Binder substitutions against a YkgJ family protein

The target is a YkgJ family cysteine cluster protein from Planctomycetota.

Target sequence: MPKTPAPKAPWYADGLKFTCTQCGNCCTGAPGYVYVDDEEIRMIAEFIGRSDGTLGREHLRRVGRRYSLTEDRRSGDCCFLKEVDGKRICSIYPVRPLQCRTWPFWDINLASPADWADAAKGCPGMNKGRHYDLVQIQLRAGAQSWGEVPV

Starting minibinder, the first reference: NELEELDELFGELFDIAMEINKYLKEHGIPPSKRFFRIYKRVMHYLRKGYPTIKEAKRLIRKLKKIFKKIKAAQ

Here is the predicted structure of the unmutated complex.
């Protein structure tokens, strides 16, 4: 069956390496936004033992029509960043929002080898550890809701 | 207060950036260098510091102008 020519393979067609070192860099420092949707909120609430399926103002802040996890105003720490035995860890690591779980496989980092290299400057887990093949990369790049509430 | 104003502006900035990106993908249009630079900056604010109110307003204006141009070219 004839088909249109396949698109040119992306520069990362042979895969990329990444393993999160849990360095904490993305969970602290200058303040930011960690968008969460309703499903992610329910998953986090369940994980931390809340029965009502939601999170309080200690964990959520409204940002326009979306919600973000909160952070400590003094330190910039995400509300779920904890120090355990001298290490900074995410206390909800198994249920991290998609925004956190899909890093570094965001479209902005995948646009070119240079963009990937720039992202790697701030993320010590890039270019080492687990190998992700093309399909695994593309699934992560396409998975994001960015905190959008379904209509 | 200034934090509430910034959160509203960033929400608008992010929404416009996402809307343009979705439009480009839906219509098979490659992003321009100018759009992608702004889009990348917006995405970086998710991880590294808020924009100022002035910067957020400036980027919103730029994105609206870019989107208008993209639509006019269709």
């Amino acid at each position: 069956m004839p088909k249109t020519p396949a698109p040119k393979a992306p520069w990362y067609a042979d895969g990329l390496k990444f393993t999160c070192t849990q360095c904490g860099n993305c969970c602290t420092g200058a303040p930011g936004y960690v968008y969460v949707d309703d499903e992610e909120i329910r998953m986090i609430a369940e994980f931390i033992g809340r029965s009502d399926g939601t999170l309080g103002r200690e964990h959520l802040r409204r940002v326009g029509r979306r919600y973000s996890l909160t952070e400590d105003r003094r330190s910039g720490d995400c509300c779920f960043l904890k120090e355990v035995d001298g290490k900074r860890i995410c206390s909800i690591y198994p249920v991290r929002p998609l925004q956190c779980r899909t890093w570094p496989f965001w479209d902005i980092n995948l646009a070119s080898p240079a963009d990937w290299a720039d992202a790697a400057k701030g993320c010590p887990g890039m270019n080492k550890g687990r190998h992700y093949d093309l399909v695994q990369i593309q699934l992560r790049a396409g998975a994001q809701s960015w905190g959008e509430v379904p209509v | 207060n200034e934090l509430e104003e910034l959160d509203e502006l960033f929400g608008e900035l992010f929404d416009i950036a996402m809307e343009i990106n979705k439009y480009l993908k839906e219509h098979g249009i490659p992003p321009s260098k100018r759009f992608f630079r702004i889009y990348k900056r917006v995405m970086h604010y998710l991880r590294k510091g808020y924009p100022t109110i002035k910067e957020a307003k400036r980027l919103i204006r730029k994105l609206k102008k870019i989107f208008k141009k993209i639509k006019a070219a269709q």

All structures and binding effects here come from calculation, not from experiment.

How does a design fare with valine in place of binder Asp7, serine in place of Asn21, leucine in place of Lys40 and tryptophan in place of Arg47?

Prediction: The calculation strongly disfavors it and finds no reliable pose. In the reference, Asp7 and Lys40 form salt bridges with target Arg61 and Asp115, Arg47 rests against target Cys26, Trp103 and Trp106, and Asn21 only grazes target Asp107. Removing those charges may hurt, but no single substitution can be blamed.

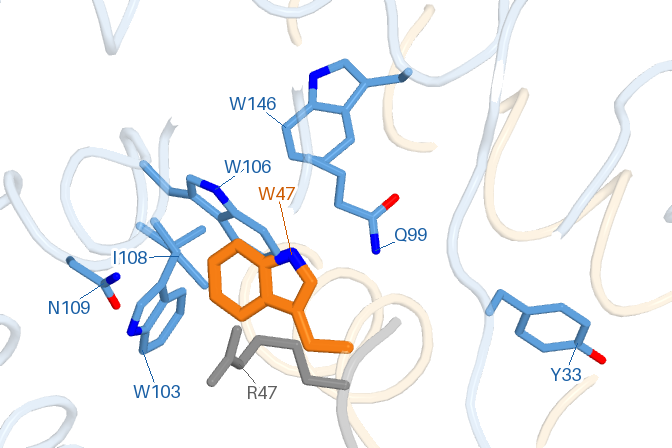
Tryptophan (orange) in place of Arg47 (gray), overlaid on the reference pose near target Trp103 and Trp106 (blue). Each close-up shows one of several predicted models, with close polar atoms joined by dashes; the text follows the consensus of the predictions, so the two can differ.

What follows from asparagine in place of Leu46, on the binder's second helix?

Prediction: This is heavily disfavored, with no dependable pose. Leu46 lies against target Tyr33, Tyr35, Gln99, Trp106 and Trp146. A short polar amide probably cannot cover this largely aromatic surface.

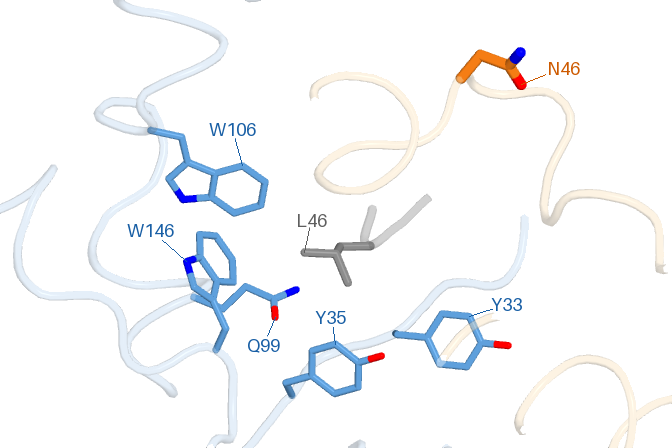
Asparagine in place of Leu46, overlaid on the reference pose near target Tyr33, Tyr35 and Trp106.

What about tyrosine in place of Met43, isoleucine in place of Arg47, leucine in place of Gly49 and threonine in place of Tyr50?

Prediction: The set is strongly disfavored and cannot be placed reliably. Met43 normally touches target Ile108 and Trp146, and Arg47 meets target Trp103 and Trp106. In the adjoining loop, Gly49 and Tyr50 make backbone hydrogen bonds with target Pro31. Any of these contacts could be disrupted.

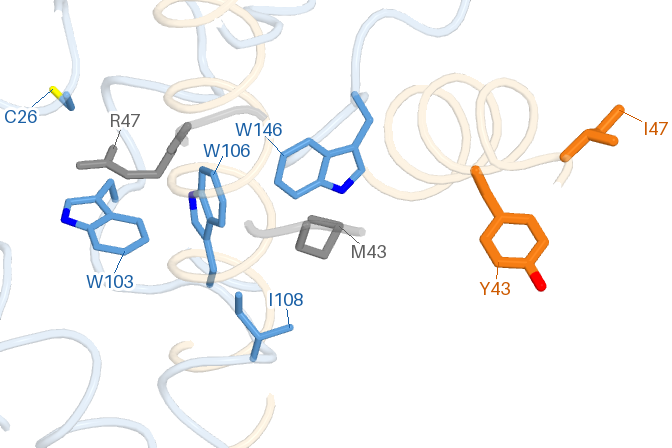
Isoleucine in place of Arg47 and tyrosine in place of Met43, overlaid on the reference pose near target Trp103, Trp106 and Ile108.

How does proline in place of Met43 compare?

Prediction: The calculation disfavors it by a wide margin, leaving the pose uncertain. Proline lacks methionine's reach toward target Ile108 and Trp146 and, having no backbone NH, may distort the second helix.

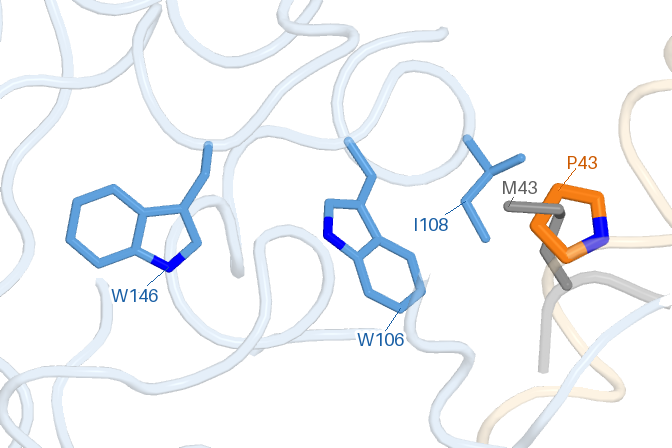
Proline in place of Met43, with target Trp106, Ile108 and Trp146.

What does leucine in place of Phe10, on the first helix, do?

Prediction: It is strongly disfavored, and no convincing pose emerges. Phe10 sits against target Tyr33 and Tyr35. Leucine's shape may fit poorly there, though the contacts do not explain so large an effect.

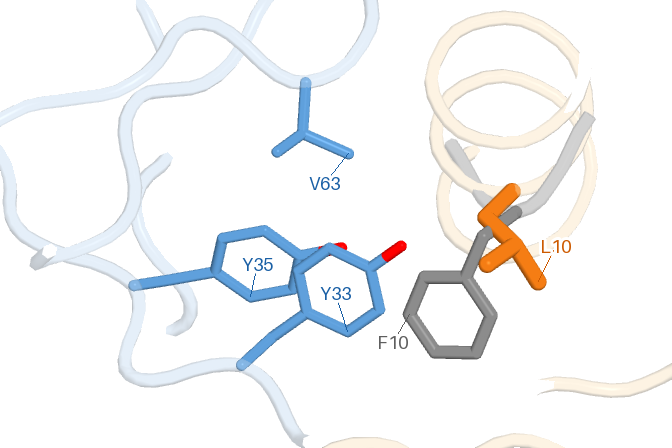
Leucine in place of Phe10, with target Tyr33, Tyr35 and Val63.

How does a design with methionine in place of Lys40 fare?

Prediction: The calculation disfavors it. Methionine still touches target Ile108 and adds target Val149, but gives up the salt bridge to target Asp115. Binder Tyr39 also loses its hydrogen bond to target Asp107. New contacts from the first helix to the target's tail apparently do not compensate.

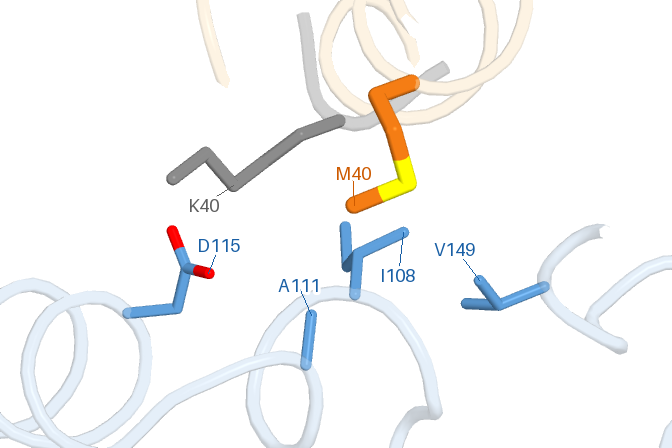
Methionine in place of Lys40, with target Ile108, Asp115 and Val149.

And with glutamine in place of Lys40?

Prediction: This is neither favored nor disfavored, and Lys40 stays. Glutamine keeps the packing on target Ile108 and hydrogen-bonds to both its backbone and target Asp115. Set beside methionine, this suggests that Asp115 needs a polar partner, though not necessarily a charged one.

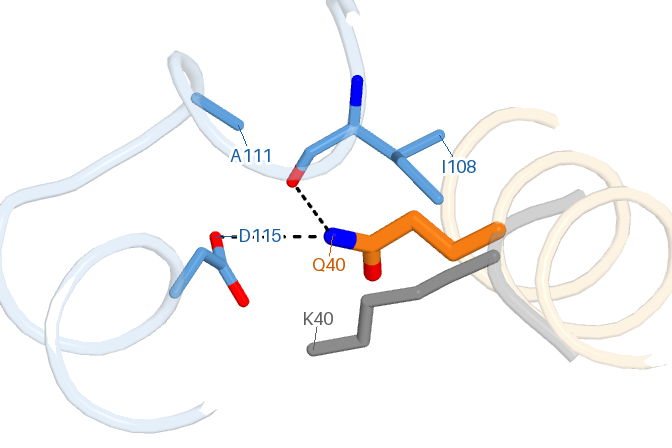
Glutamine in place of Lys40, with target Ile108 and Asp115.

What follows from valine in place of Gly11?

Prediction: The design is heavily disfavored and has no trustworthy pose. Gly11, on the first helix, just brushes target Tyr35, Val63 and Gly64. A branched side chain probably crowds this close approach.

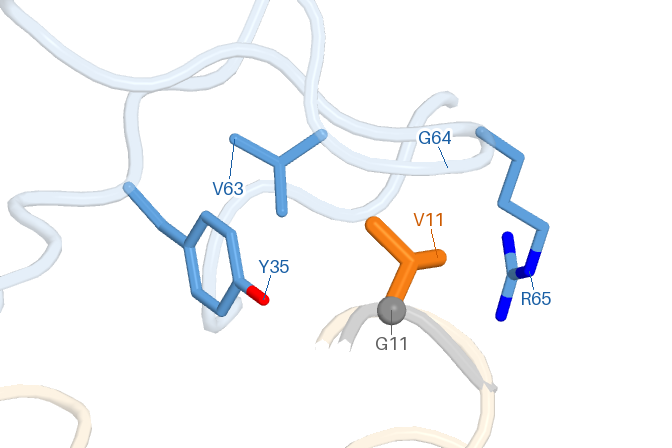
Valine in place of Gly11, overlaid on the reference pose near target Tyr35, Val63 and Gly64.

What about histidine in place of Lys25?

Prediction: The calculation favors it, and it becomes the reference. Neither residue holds a lasting target contact from this spot on the first helix, so the contacts leave the gain unexplained.

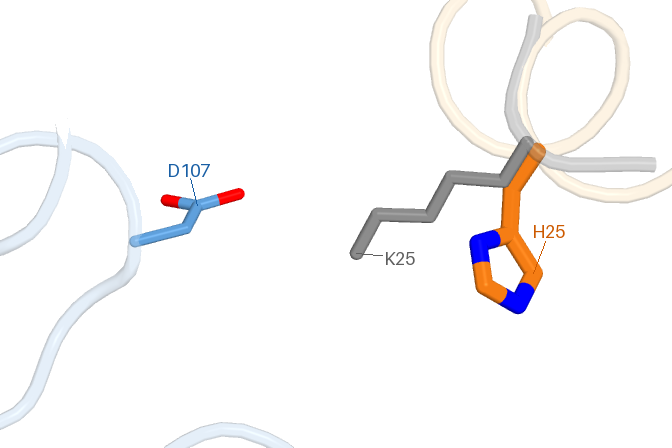
Histidine in place of Lys25, with target Asp107.

How does a design fare with isoleucine in place of Phe10, glutamate in place of Asp15, arginine in place of Met18 and arginine in place of Lys48?

Prediction: Together they are disfavored. Ile10 trades target Tyr35 for Val63, and Glu15 keeps the salt bridge to target Arg66 but loses that to Arg65. Target Trp146 loses its packing with binder positions 14, 18 and 43, while gaining Lys22. These losses may outweigh a new salt bridge from Arg48 to target Asp118.

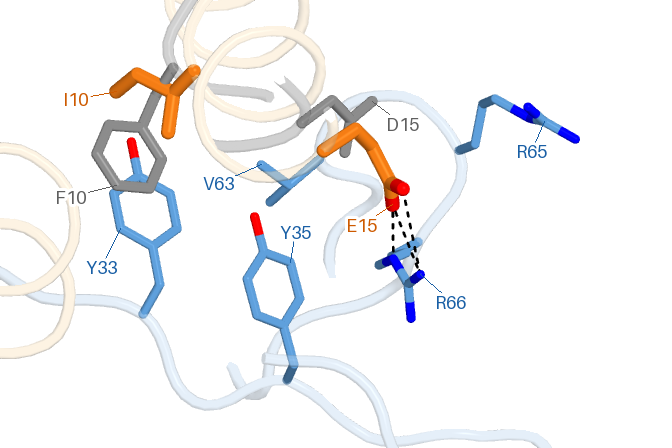
Isoleucine in place of Phe10 and glutamate in place of Asp15, with target Tyr33, Tyr35, Arg65 and Arg66.

What does lysine in place of Leu46 do?

Prediction: It is strongly disfavored by the calculation. Lysine leaves leucine's aromatic site and merely skims target Ala30 and Pro31, while binder Arg47 loses target Cys26, Trp103 and Trp106. Lysine's compact charged tip may be hard to accommodate among the rings.

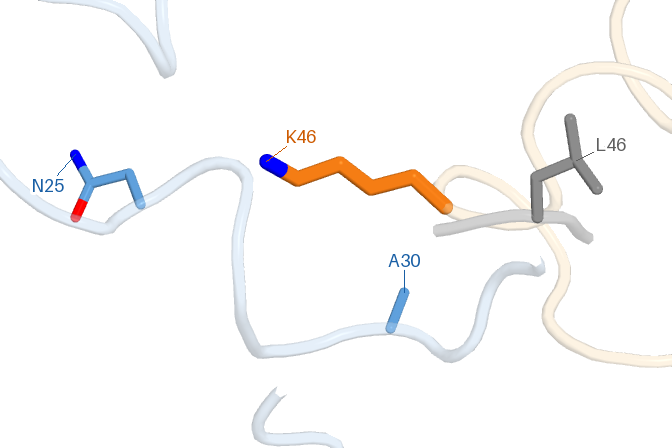
Lysine in place of Leu46, with the earlier binder overlaid on the new pose near target Asn25 and Ala30.

How does alanine in place of Phe10 compare?

Prediction: The calculation is about indifferent, and the reference stands. Alanine retains target Tyr33 but not Tyr35, while backbone hydrogen bonds rearrange around the end of the second helix. The ring thus seems dispensable, so its loss alone cannot explain the leucine result.

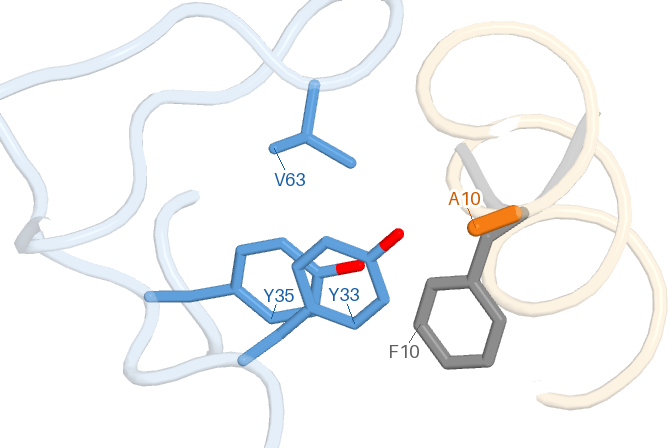
Alanine in place of Phe10, with target Tyr33 and Tyr35.

What about leucine in place of Phe36?

Prediction: It comes out about level and is not kept. Phe36, on the second helix, touches target Ile108 and Ala111, whereas leucine has no persistent partner. That packing may matter little, or a new backbone hydrogen bond from binder Asp7 to target Gly64 may offset its loss.

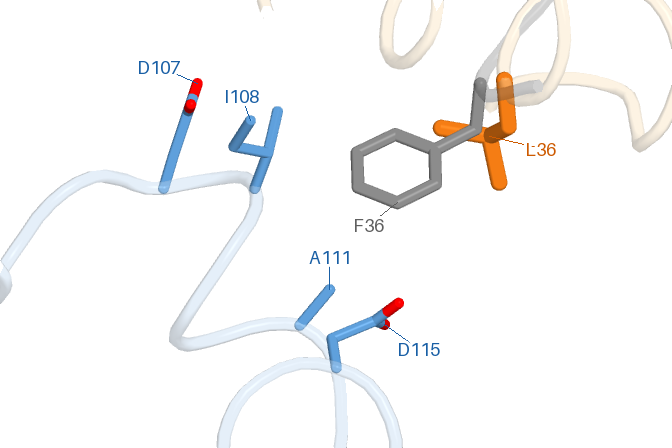
Leucine in place of Phe36, with target Ile108 and Ala111.

What follows from lysine in place of His44?

Prediction: This design is favored and becomes the reference. Histidine hardly reaches target Ile108, while the longer, positive lysine forms a salt bridge with target Asp118, a plausible source of the gain. Nearby backbone hydrogen bonds also shift, with binder Tyr45 replacing Leu46 as the partner of target Tyr33.

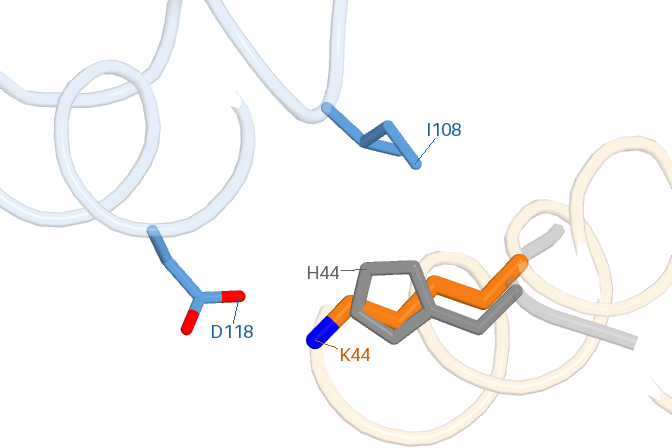
Lysine in place of His44, with target Ile108 and Asp118.

How does lysine in place of Tyr39 fare?

Prediction: The calculation strongly disfavors it. Tyrosine hydrogen-bonds to target Asp107 and lies against it and Ile108. Lysine holds no stable contact, the binder moves, and Lys44 loses target Asp118. A charge opposite to Asp107 appears to be no replacement for a ring bearing a hydroxyl.

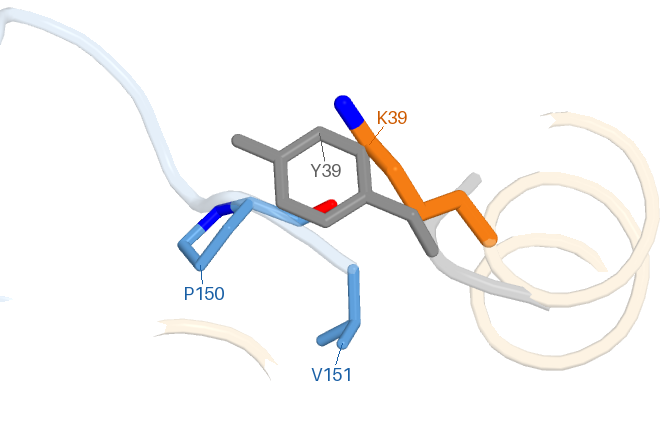
Lysine in place of Tyr39, with the earlier binder overlaid on the new pose near target Pro150 and Val151.

What does valine in place of Phe10 do?

Prediction: The substitution is disfavored. Valine touches target Tyr33 and Val63 but not Tyr35, and binder Phe14 loses target Trp146. Since the smaller alanine is tolerated, shape or a shift of the helix is a likelier cause than lost bulk.

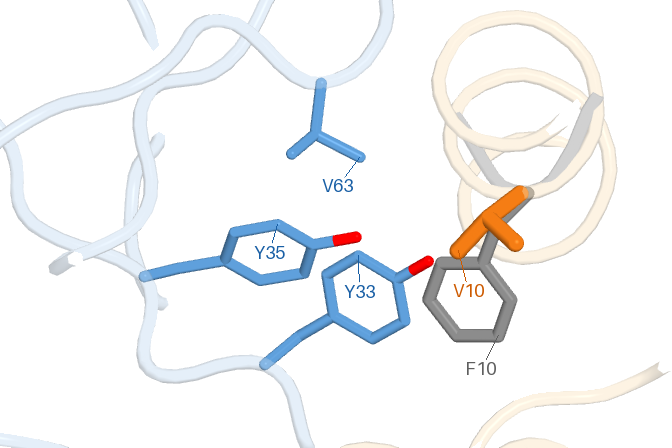
Valine in place of Phe10, with target Tyr33, Tyr35 and Val63.

How does a design fare with glutamine in place of Glu8, valine in place of Phe10, arginine in place of Leu46 and arginine in place of Tyr50?

Prediction: The calculation favors the combination, making it the reference. Arg46 gives up target Tyr33 and Trp146 but keeps Tyr35, Gln99 and Trp106 and adds a hydrogen bond to Gln144. Its flat guanidinium may suit the rings better than the tips of lysine or asparagine. Arg50 turns tyrosine's hydrogen bond with target Glu71 into a salt bridge, despite lying near the positive target Arg61. Gln8, like glutamate, scarcely meets target Gly64. Val10 again touches target Tyr33 and Val63; it is disfavored alone, so the gain presumably depends on the others, none of which is isolated.

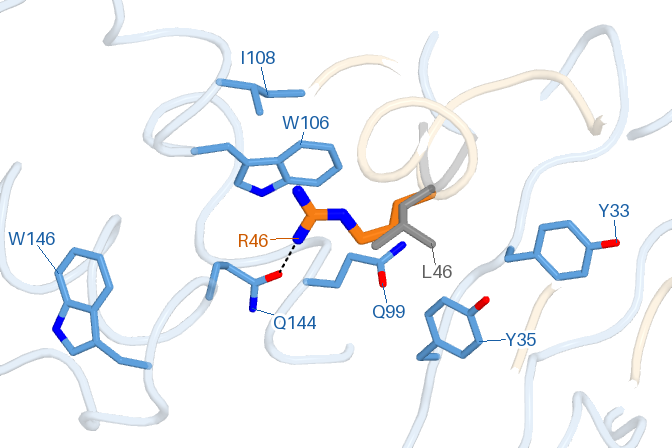
Arginine in place of Leu46, with target Tyr35, Gln99, Trp106 and Gln144.

What about leucine in place of each of Asp7, Val10, Lys22 and Arg46?

Prediction: This design is heavily disfavored, with no credible pose. Leucine cannot reproduce the salt bridge from Asp7 to target Arg61 or the hydrogen bond from Arg46 to target Gln144, and Lys22's packing on target Trp146 may suffer too. Earlier references carry Leu46, whereas Leu10 is strongly disfavored alone, making it one suspect.

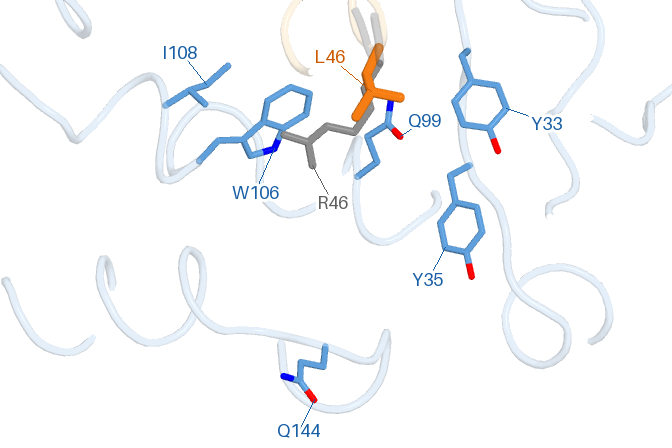
Leucine in place of Arg46, with target Tyr35, Trp106 and Gln144.

How does alanine in place of Lys48 compare?

Prediction: The calculation shows no real preference, so Lys48 stays. This loop lysine only brushes target Asn25 and the stretch from Thr28 to Gly32, while alanine settles against target Ala30. The long side chain seems to add little.

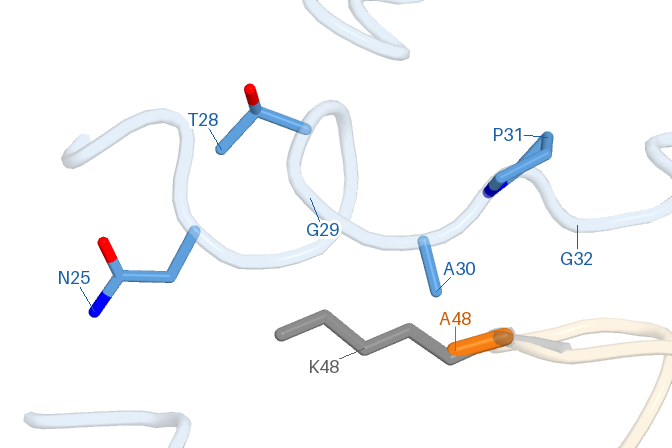
Alanine in place of Lys48, with target Asn25, Ala30 and Pro31.

The best design overall carries Gln8, Val10, His25, Lys44, Arg46 and Arg50. The calculation strongly favors it over the start and models its interface with confidence.

Final sequence: NELEELDQLVGELFDIAMEINKYLHEHGIPPSKRFFRIYKRVMKYRRKGRPTIKEAKRLIRKLKKIFKKIKAAQ

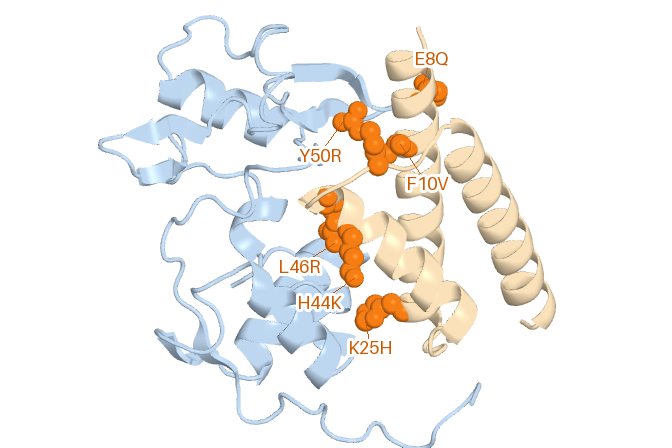
The final complex, with the target pale blue, the binder pale orange and the substituted side chains as orange spheres.

Against this target, the predictions favor a second helix that covers the patch around target Tyr35, Trp106 and Ile108. Binder position 46 takes leucine or, in the final combination, arginine, with Arg47 beside it against target Trp103 and Trp106. Position 39 favors tyrosine at target Asp107, and position 40 a long polar side chain toward target Asp115. Lysine is favored at 44, although its salt bridge is not among the final design's contacts, and histidine at 25, which ends up against target Trp146.

On the first helix, the favored designs keep glycine at 11 and aspartates at 7 and 15, facing target Arg61, Arg65 and Arg66, though neither aspartate is tested alone. Position 10 depends on context and follows no simple size rule, while 36 and 48 tolerate smaller side chains. The predictions argue against leucine at 10, valine at 11, lysine at 39, methionine at 40, proline at 43, and asparagine or lysine at 46.